The target was a glutaredoxin domain-containing protein from a fungus of uncertain classification (Fungi incertae sedis), represented by this sequence: MSRAALDKINQLIASNAVMVFSKSYCPYCRRAKGALDDLKVAYNALELDMTNDGSDLQAALKELTGQRTVPNIFIHQKHIGGCDDLLAGITNQSVQQLLTSKST

The starting design was an 83-residue minibinder: GFSREERRFLREVGRLLERMLRGEAPLEYFELMRRHPRYARRVMGLVPLPSLSDPDMTFEEMVRYLAESGYARRLAEAVRRAQ

Structure prediction before any mutation:
């Protein structure tokens, strides 16, 4: 695992209230982004398939969270998980609650 | 209901899904979906996406998975019914 990749991931997570690690051809990533758009939530996304260090970043995400898959979603630095985790959190309102509270 | 512009989008999606079902990997499908995110979301809401069993798929692997899982067939049928 690259130290530079881990630092970049942590910086992106820390500097964005909602951060989505994504692949441009993945329909599950598209679904997750659509759900955030419906909530009118601003998010940042990094397309791992379109960056030179994408595989290093994906490996670092796996090491940090245990999750290799995309989308890989963070809200206020908390690891939400993937598309199903986001949708479930929207359904039970935990995502909305997290969005209105600041990280501790 | 779908608008006239959304129905035009549905027709194009339907054609591309038929190419997938014939074994092609039409990049145009993913490009079309990317260019029209709101339309794409409505279309994708017609059929649930299959569960992912492979944590990391290439483009071609994803197309094959969508075809072999039955998702592409079910979505093509739903798209035809929505027109």
């Amino acid at each position: 695992m690259s130290r530079a990749a881990l630092d970049k991931i942590n910086q992106l997570i820390a500097s964005n209230a909602v951060m989505v690690f994504s692949k441009s051809y993945c329909p599950y990533c598209r679904r997750a982004k659509g759900a955030l758009d419906d909530l009118k939530v601003a998010y940042n996304a990094l397309e791992l398939d379109m960056t030179n260090d994408g595989s290093d970043l994906q490996a670092a995400l796996k090491e940090l969270t245990g999750q290799r898959t995309v989308p890989n979603i963070f809200i206020h630095q908390k690891h939400i998980g993937g598309c199903d985790d986001l949708l479930a959190g929207i359904t039970n309102q935990s995502v909305q609650q997290l969005l209105t509270s600041k990280s501790t | 209901g779908f608008s006239r512009e959304e129905r035009r989008f549905l027709r194009e999606v339907g054609r591309l899904l038929e190419r997938m079902l014939r074994g092609e990997a039409p990049l145009e499908y993913f490009e079309l979906m990317r260019r029209h995110p709101r339309y794409a979301r409505r279309v994708m809401g017609l059929v649930p996406l299959p569960s992912l069993s492979d944590p990391d798929m290439t483009f071609e692997e994803m197309v094959r998975y969508l075809a072999e899982s039955g998702y592409a067939r079910r979505l093509a049928e739903a798209v035809r019914r929505a027109q």

The site on the target combined loop residues (Lys23 to Cys26, Met50, and Arg68 to Val70) with helical ones (Pro27, Tyr28, Arg30, Arg31, Gly34, Ala35, Asp37, Asp38 and Gln58). The rings of Tyr25, Pro27 and Tyr28 offered surface for nonpolar packing, while the lysine, arginines and aspartates offered charged partners.

All structures and binding changes described here were computed, and none was measured in the laboratory. Each variant carried one substitution and was compared with the template, the best design up to that point.

With V47A, predicted binding suffered. Binder Val47, in a loop, had only grazed target Arg31, yet the alanine variant could not be placed reliably on the target. So slight a contact did not explain the loss, although the branched valine may have helped to shape the loop.

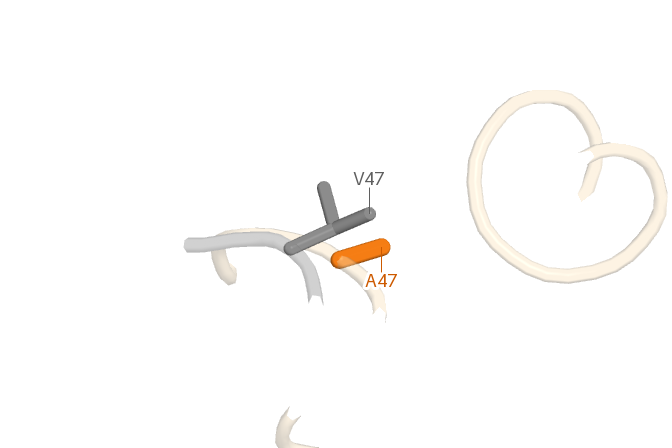
Close-up of V47A, with the old side chain gray and the new one orange; target residues, blue in other close-ups, are too distant to be drawn. Each close-up shows one of several predicted models, with close polar atoms joined by dashes; the description keeps to bonds found in a majority of the models.

D56S was predicted to impair binding. Asp56, in the binder's loop, had formed a salt bridge with target Lys23, and with serine the binding geometry became uncertain. A short, neutral side chain cannot form an ion pair, which suggested that negative charge was useful here.

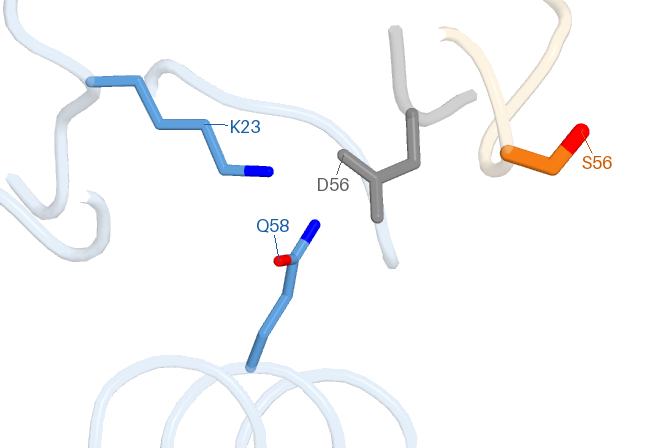
D56S laid onto the template's pose, with target Lys23 and Gln58.

When it came to L66Y, modelled binding got worse. Leu66, in the binder's fourth helix, had made only marginal contact with target Pro27. The variant gave no dependable complex, perhaps because the larger ring did not fit the space that leucine occupied.

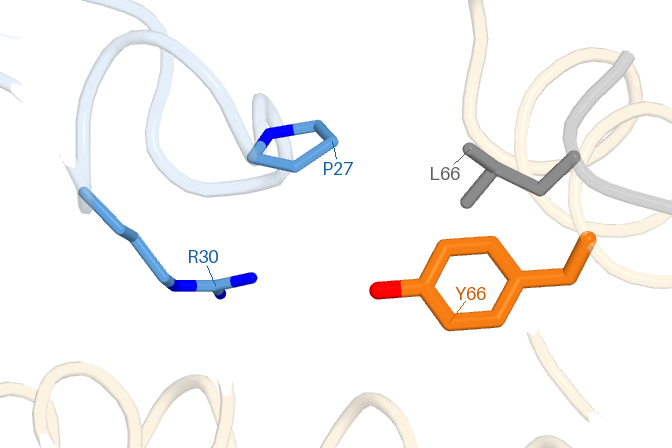
L66Y beside target Pro27 and Arg30.

In the case of G45R, predicted binding improved. Gly45, in the binder's third helix, had made no consistent contact, whereas arginine reached target Asp38 and formed a salt bridge. Elsewhere, binder Asp56 lost its bridge to target Lys23 and settled against target Arg68. The new charge pair was the likely source of the gain, though replacing glycine may also have steadied the helix. This variant became the template.

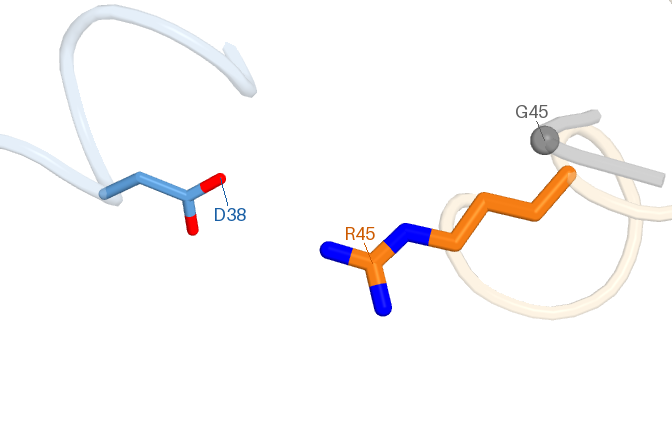
G45R with target Asp38.

L49Y was predicted to impair binding severely. Leu49, in the binder's loop, had nestled against target Pro27, Tyr28 and Arg31, and no trustworthy arrangement emerged with tyrosine. A longer, rigid side chain with a polar tip may have been unable to fit among those residues.

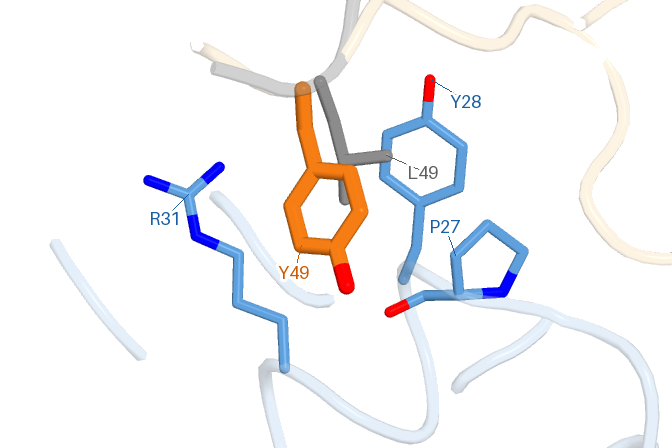
L49Y superimposed on the template's pose, with target Pro27, Tyr28 and Arg31.

As for L49W, computed binding got much worse. Tryptophan replaced the same binder leucine against target Pro27, Tyr28 and Arg31, and the binder's placement was again unresolved. The position appeared to depend on shape, for which extra hydrophobic surface was no substitute.

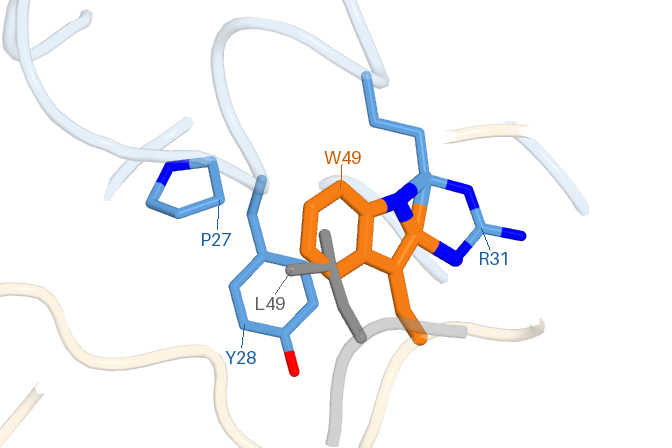
L49W with target Pro27, Tyr28 and Arg31.

With M33W, predicted binding suffered. Met33, in the binder's second helix, had lain against target Arg30 and shared a backbone hydrogen bond with it. The variant had no well-defined docking, possibly because a bulky indole could not adapt to its surroundings as the flexible methionine had.

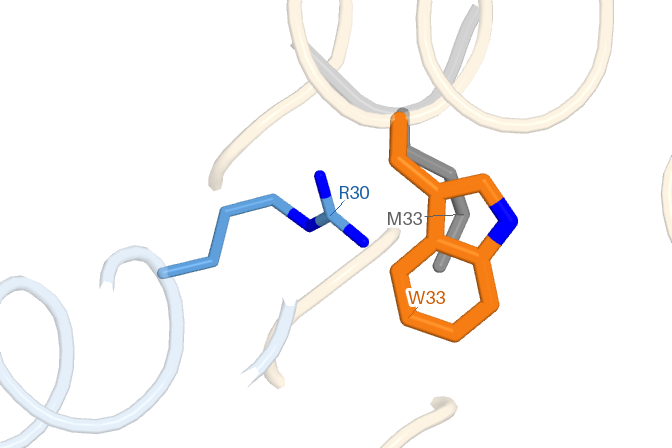
M33W beside target Arg30.

F59P was predicted to improve binding. Both phenylalanine and proline rested against target Tyr25 from the start of the binder's fourth helix. Binder Asp56 regained its salt bridge with target Lys23 and ceased packing against target Arg68, while binder Leu66 eased away from target Pro27. Proline is often favorable in the first turn of a helix, so it may have fixed the backbone while still presenting a ring to the tyrosine. The substitution was carried forward.

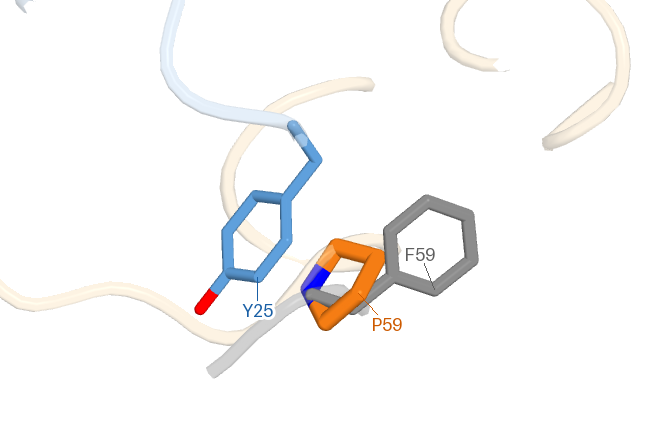
F59P with target Tyr25.

When it came to F30Y, modelled binding got worse. Residue 30, in the binder's second helix, leaned on target Tyr25 with either ring, so the contacts did not account for the difference. One possibility was that the added hydroxyl was partly buried without a hydrogen-bonding partner.

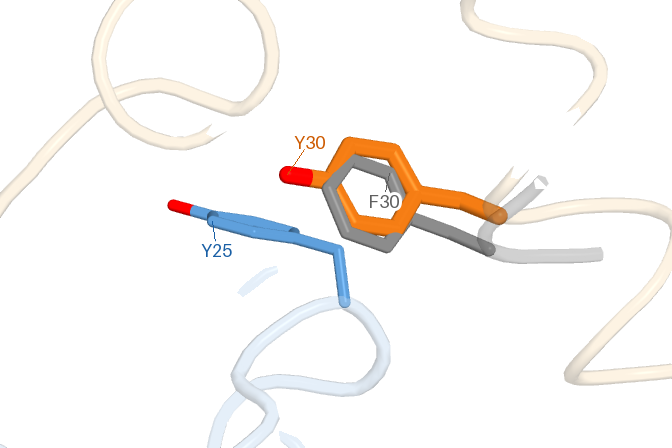
F30Y beside target Tyr25.

In the case of P50V, predicted binding suffered greatly. Pro50, in the binder's loop, had shared a backbone hydrogen bond with target Tyr28, and the valine variant could not be positioned with any certainty. Proline restricts backbone rotation and had plausibly held the loop in the conformation needed for that bond.

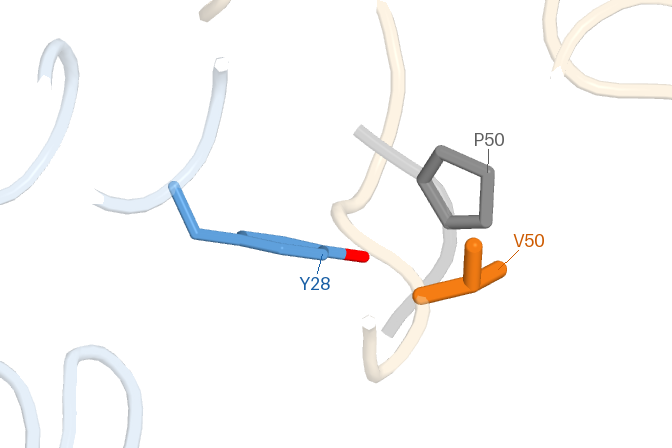
P50V with target Tyr28.

P59W was predicted to weaken binding by a wide margin. Tryptophan still met target Tyr25, and binder Asp56 even gained packing against target Arg68, so the contacts left the loss unexplained. Since proline had also outperformed phenylalanine, compactness and backbone restraint seemed to matter more here than aromatic area.

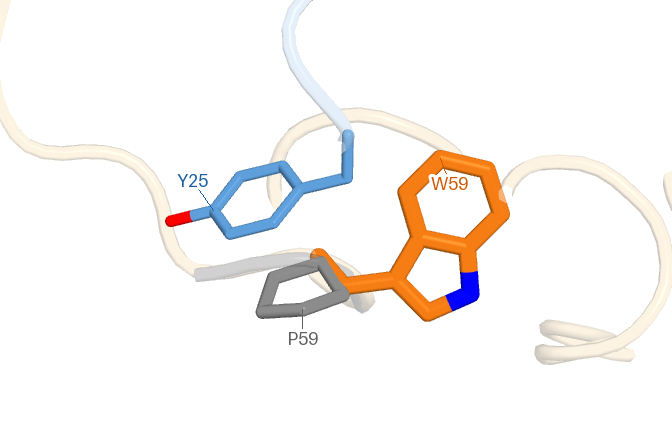
P59W beside target Tyr25.

As for D56E, computed binding stayed about where it was. In this template, binder Asp56 formed salt bridges with target Lys23 and Arg68 and a hydrogen bond with target Gln58. Glutamate merely brushed the latter two. Taken with the earlier serine variant, this suggested that a negative charge near the basic residues mattered more than exact pairing. The template kept aspartate.

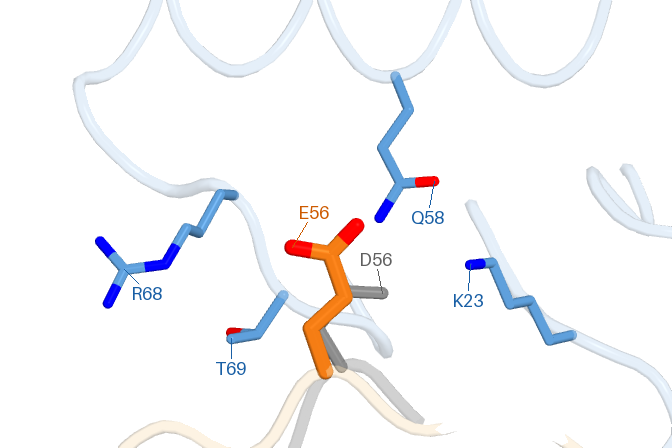
D56E with target Lys23, Gln58, Arg68 and Thr69.

With M33L, predicted binding was essentially unaffected. Binder Met33 by now only skimmed target Arg30, and leucine made fuller contact without evident benefit. The position apparently accepted a medium-sized nonpolar side chain more readily than tryptophan. Methionine was retained.

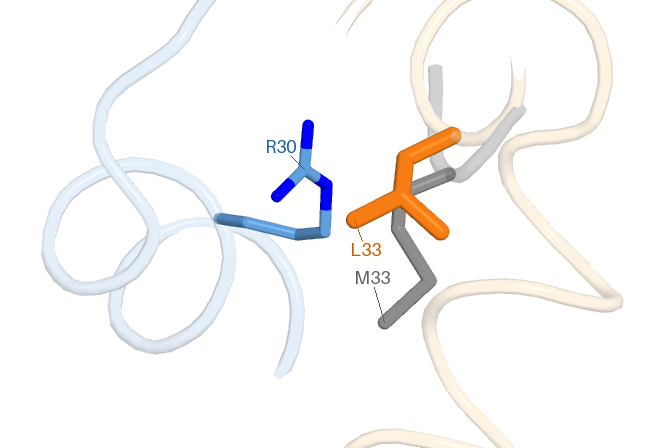
M33L beside target Arg30.

R41N was predicted to improve binding. Arg41, in the binder's third helix, had formed a salt bridge with target Asp37. Asparagine instead hydrogen-bonded to both Arg30 and Asp37 of the target and sat against its Gly34. Binder Ala40 also came against target Arg30, while binder Leu49 lost its packing with target Arg31. A neutral amide can both donate and accept hydrogen bonds, which may have suited a position between opposite charges. This variant became the template.

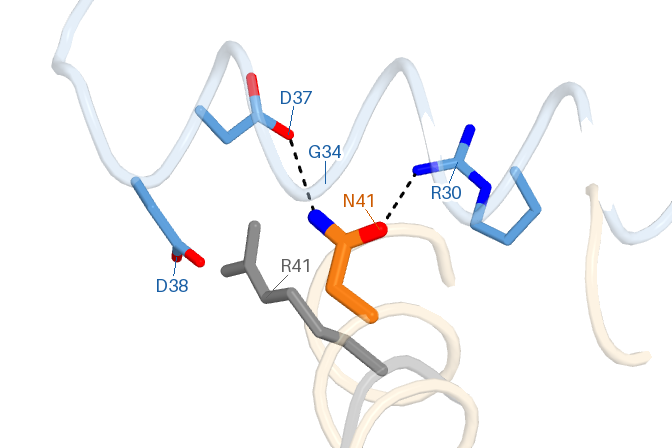
R41N with target Arg30, Gly34, Asp37 and Asp38.

When it came to L66E, modelled binding got much worse. Like leucine, glutamate scarcely reached target Pro27, and it approached target Arg30 without forming a salt bridge. Binder Asn41 lost its hydrogen bonds to target Arg30 and Asp37, and binder Ala40 lost its packing, although binder Met33 and Leu49 gained contact with target Arg30 and Arg31, respectively. Because tyrosine had also fared poorly, Leu66 may have supported the interface indirectly through well-fitted nonpolar packing within the binder.

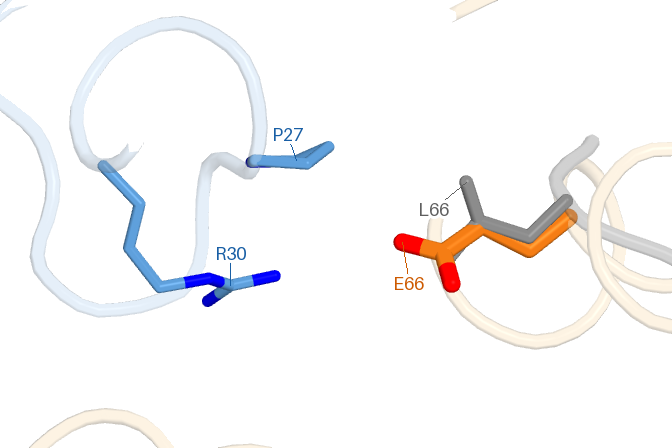
L66E beside target Pro27 and Arg30.

In the case of L49G, predicted binding suffered heavily. Glycine removed the binder side chain that had covered target Pro27 and Tyr28, and no reliable complex remained. Large losses with both bigger and smaller residues implied that leucine closely matched the available space.

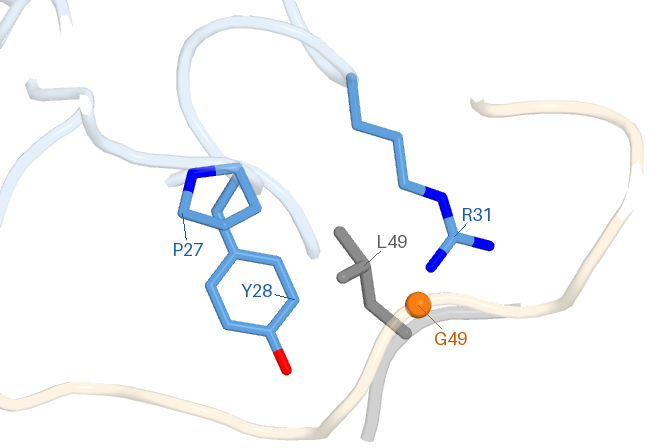
L49G with target Pro27, Tyr28 and Arg31.

S53P was predicted to strengthen binding. Ser53, in the binder's loop, had lacked a stable partner on the target, whereas proline lay against target Tyr28. Nearby, binder Pro55 gained backbone hydrogen bonds with target Lys23 and Gln58. Binder Leu49 recovered its contact with target Arg31, though binder Ala40 parted from target Arg30. The proline seemed both to add nonpolar contact and to organize the loop, and it was carried forward.

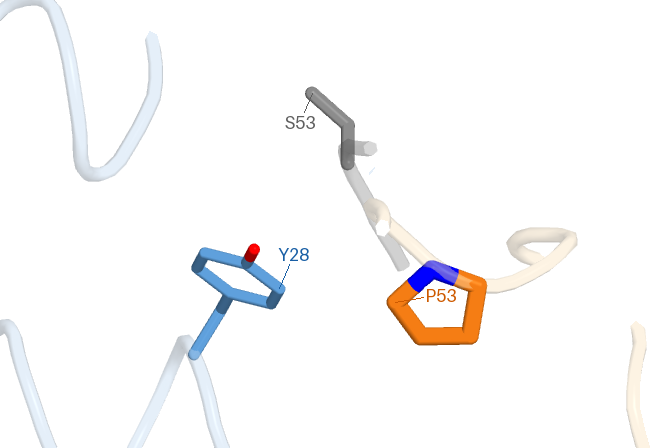
S53P with target Tyr28, the earlier binder laid onto the variant's pose.

As for T58Y, computed binding got much worse. Residue 58, in the loop just before the binder's fourth helix, made only glancing contact with target Tyr25 in either form, so the contacts offered no explanation. Threonine often caps the start of a helix, and tyrosine may have removed that support.

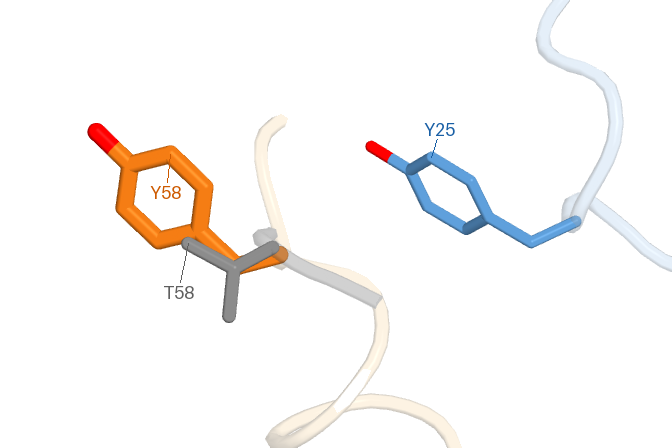
T58Y beside target Tyr25.

The best design overall carried R41N+G45R+S53P+F59P. Its interface was modelled with confidence, and its predicted binding was far better than that of the starting design.

Its sequence was: GFSREERRFLREVGRLLERMLRGEAPLEYFELMRRHPRYANRVMRLVPLPSLPDPDMTPEEMVRYLAESGYARRLAEAVRRAQ

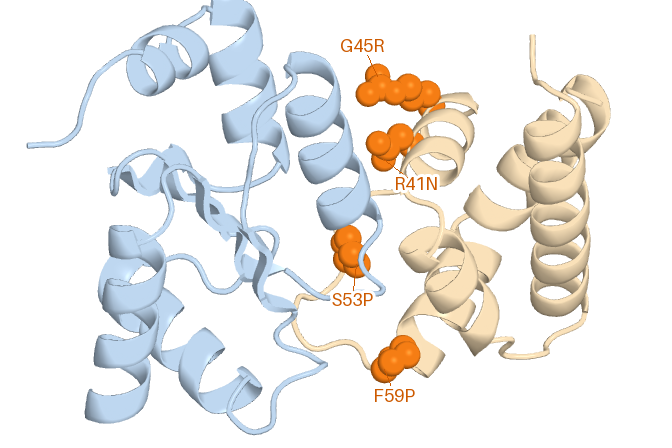
The whole final complex, with the target pale blue, the binder pale orange and the side chains that differ from the start shown as orange spheres.

The predictions favored a binder that covered the target's Tyr25, Pro27 and Tyr28 with closely fitted nonpolar side chains. Binder Phe30, Pro59 and Met62 met target Tyr25; binder Met44, Leu49 and Met62 met target Pro27; and binder Leu49, Leu52 and Pro53 met target Tyr28. They also favored a proline-rich binder loop, in which Pro50, Pro55 and Met57 took part in backbone hydrogen bonds with the target. Around this center, the preferred polar groups on the binder were an amide at position 41 for target Arg30 and Asp37, an arginine at 45 for target Asp38, and an acidic side chain at 56 near target Gln58 and Arg68.

The predictions disfavored aromatic residues or glycine at binder position 49, tryptophan at 33 or 59, tyrosine at 30, serine at 56, and valine in place of Pro50. They also argued for keeping binder Val47, Thr58 and Leu66, which hardly met the target but lost predicted binding with every replacement tried.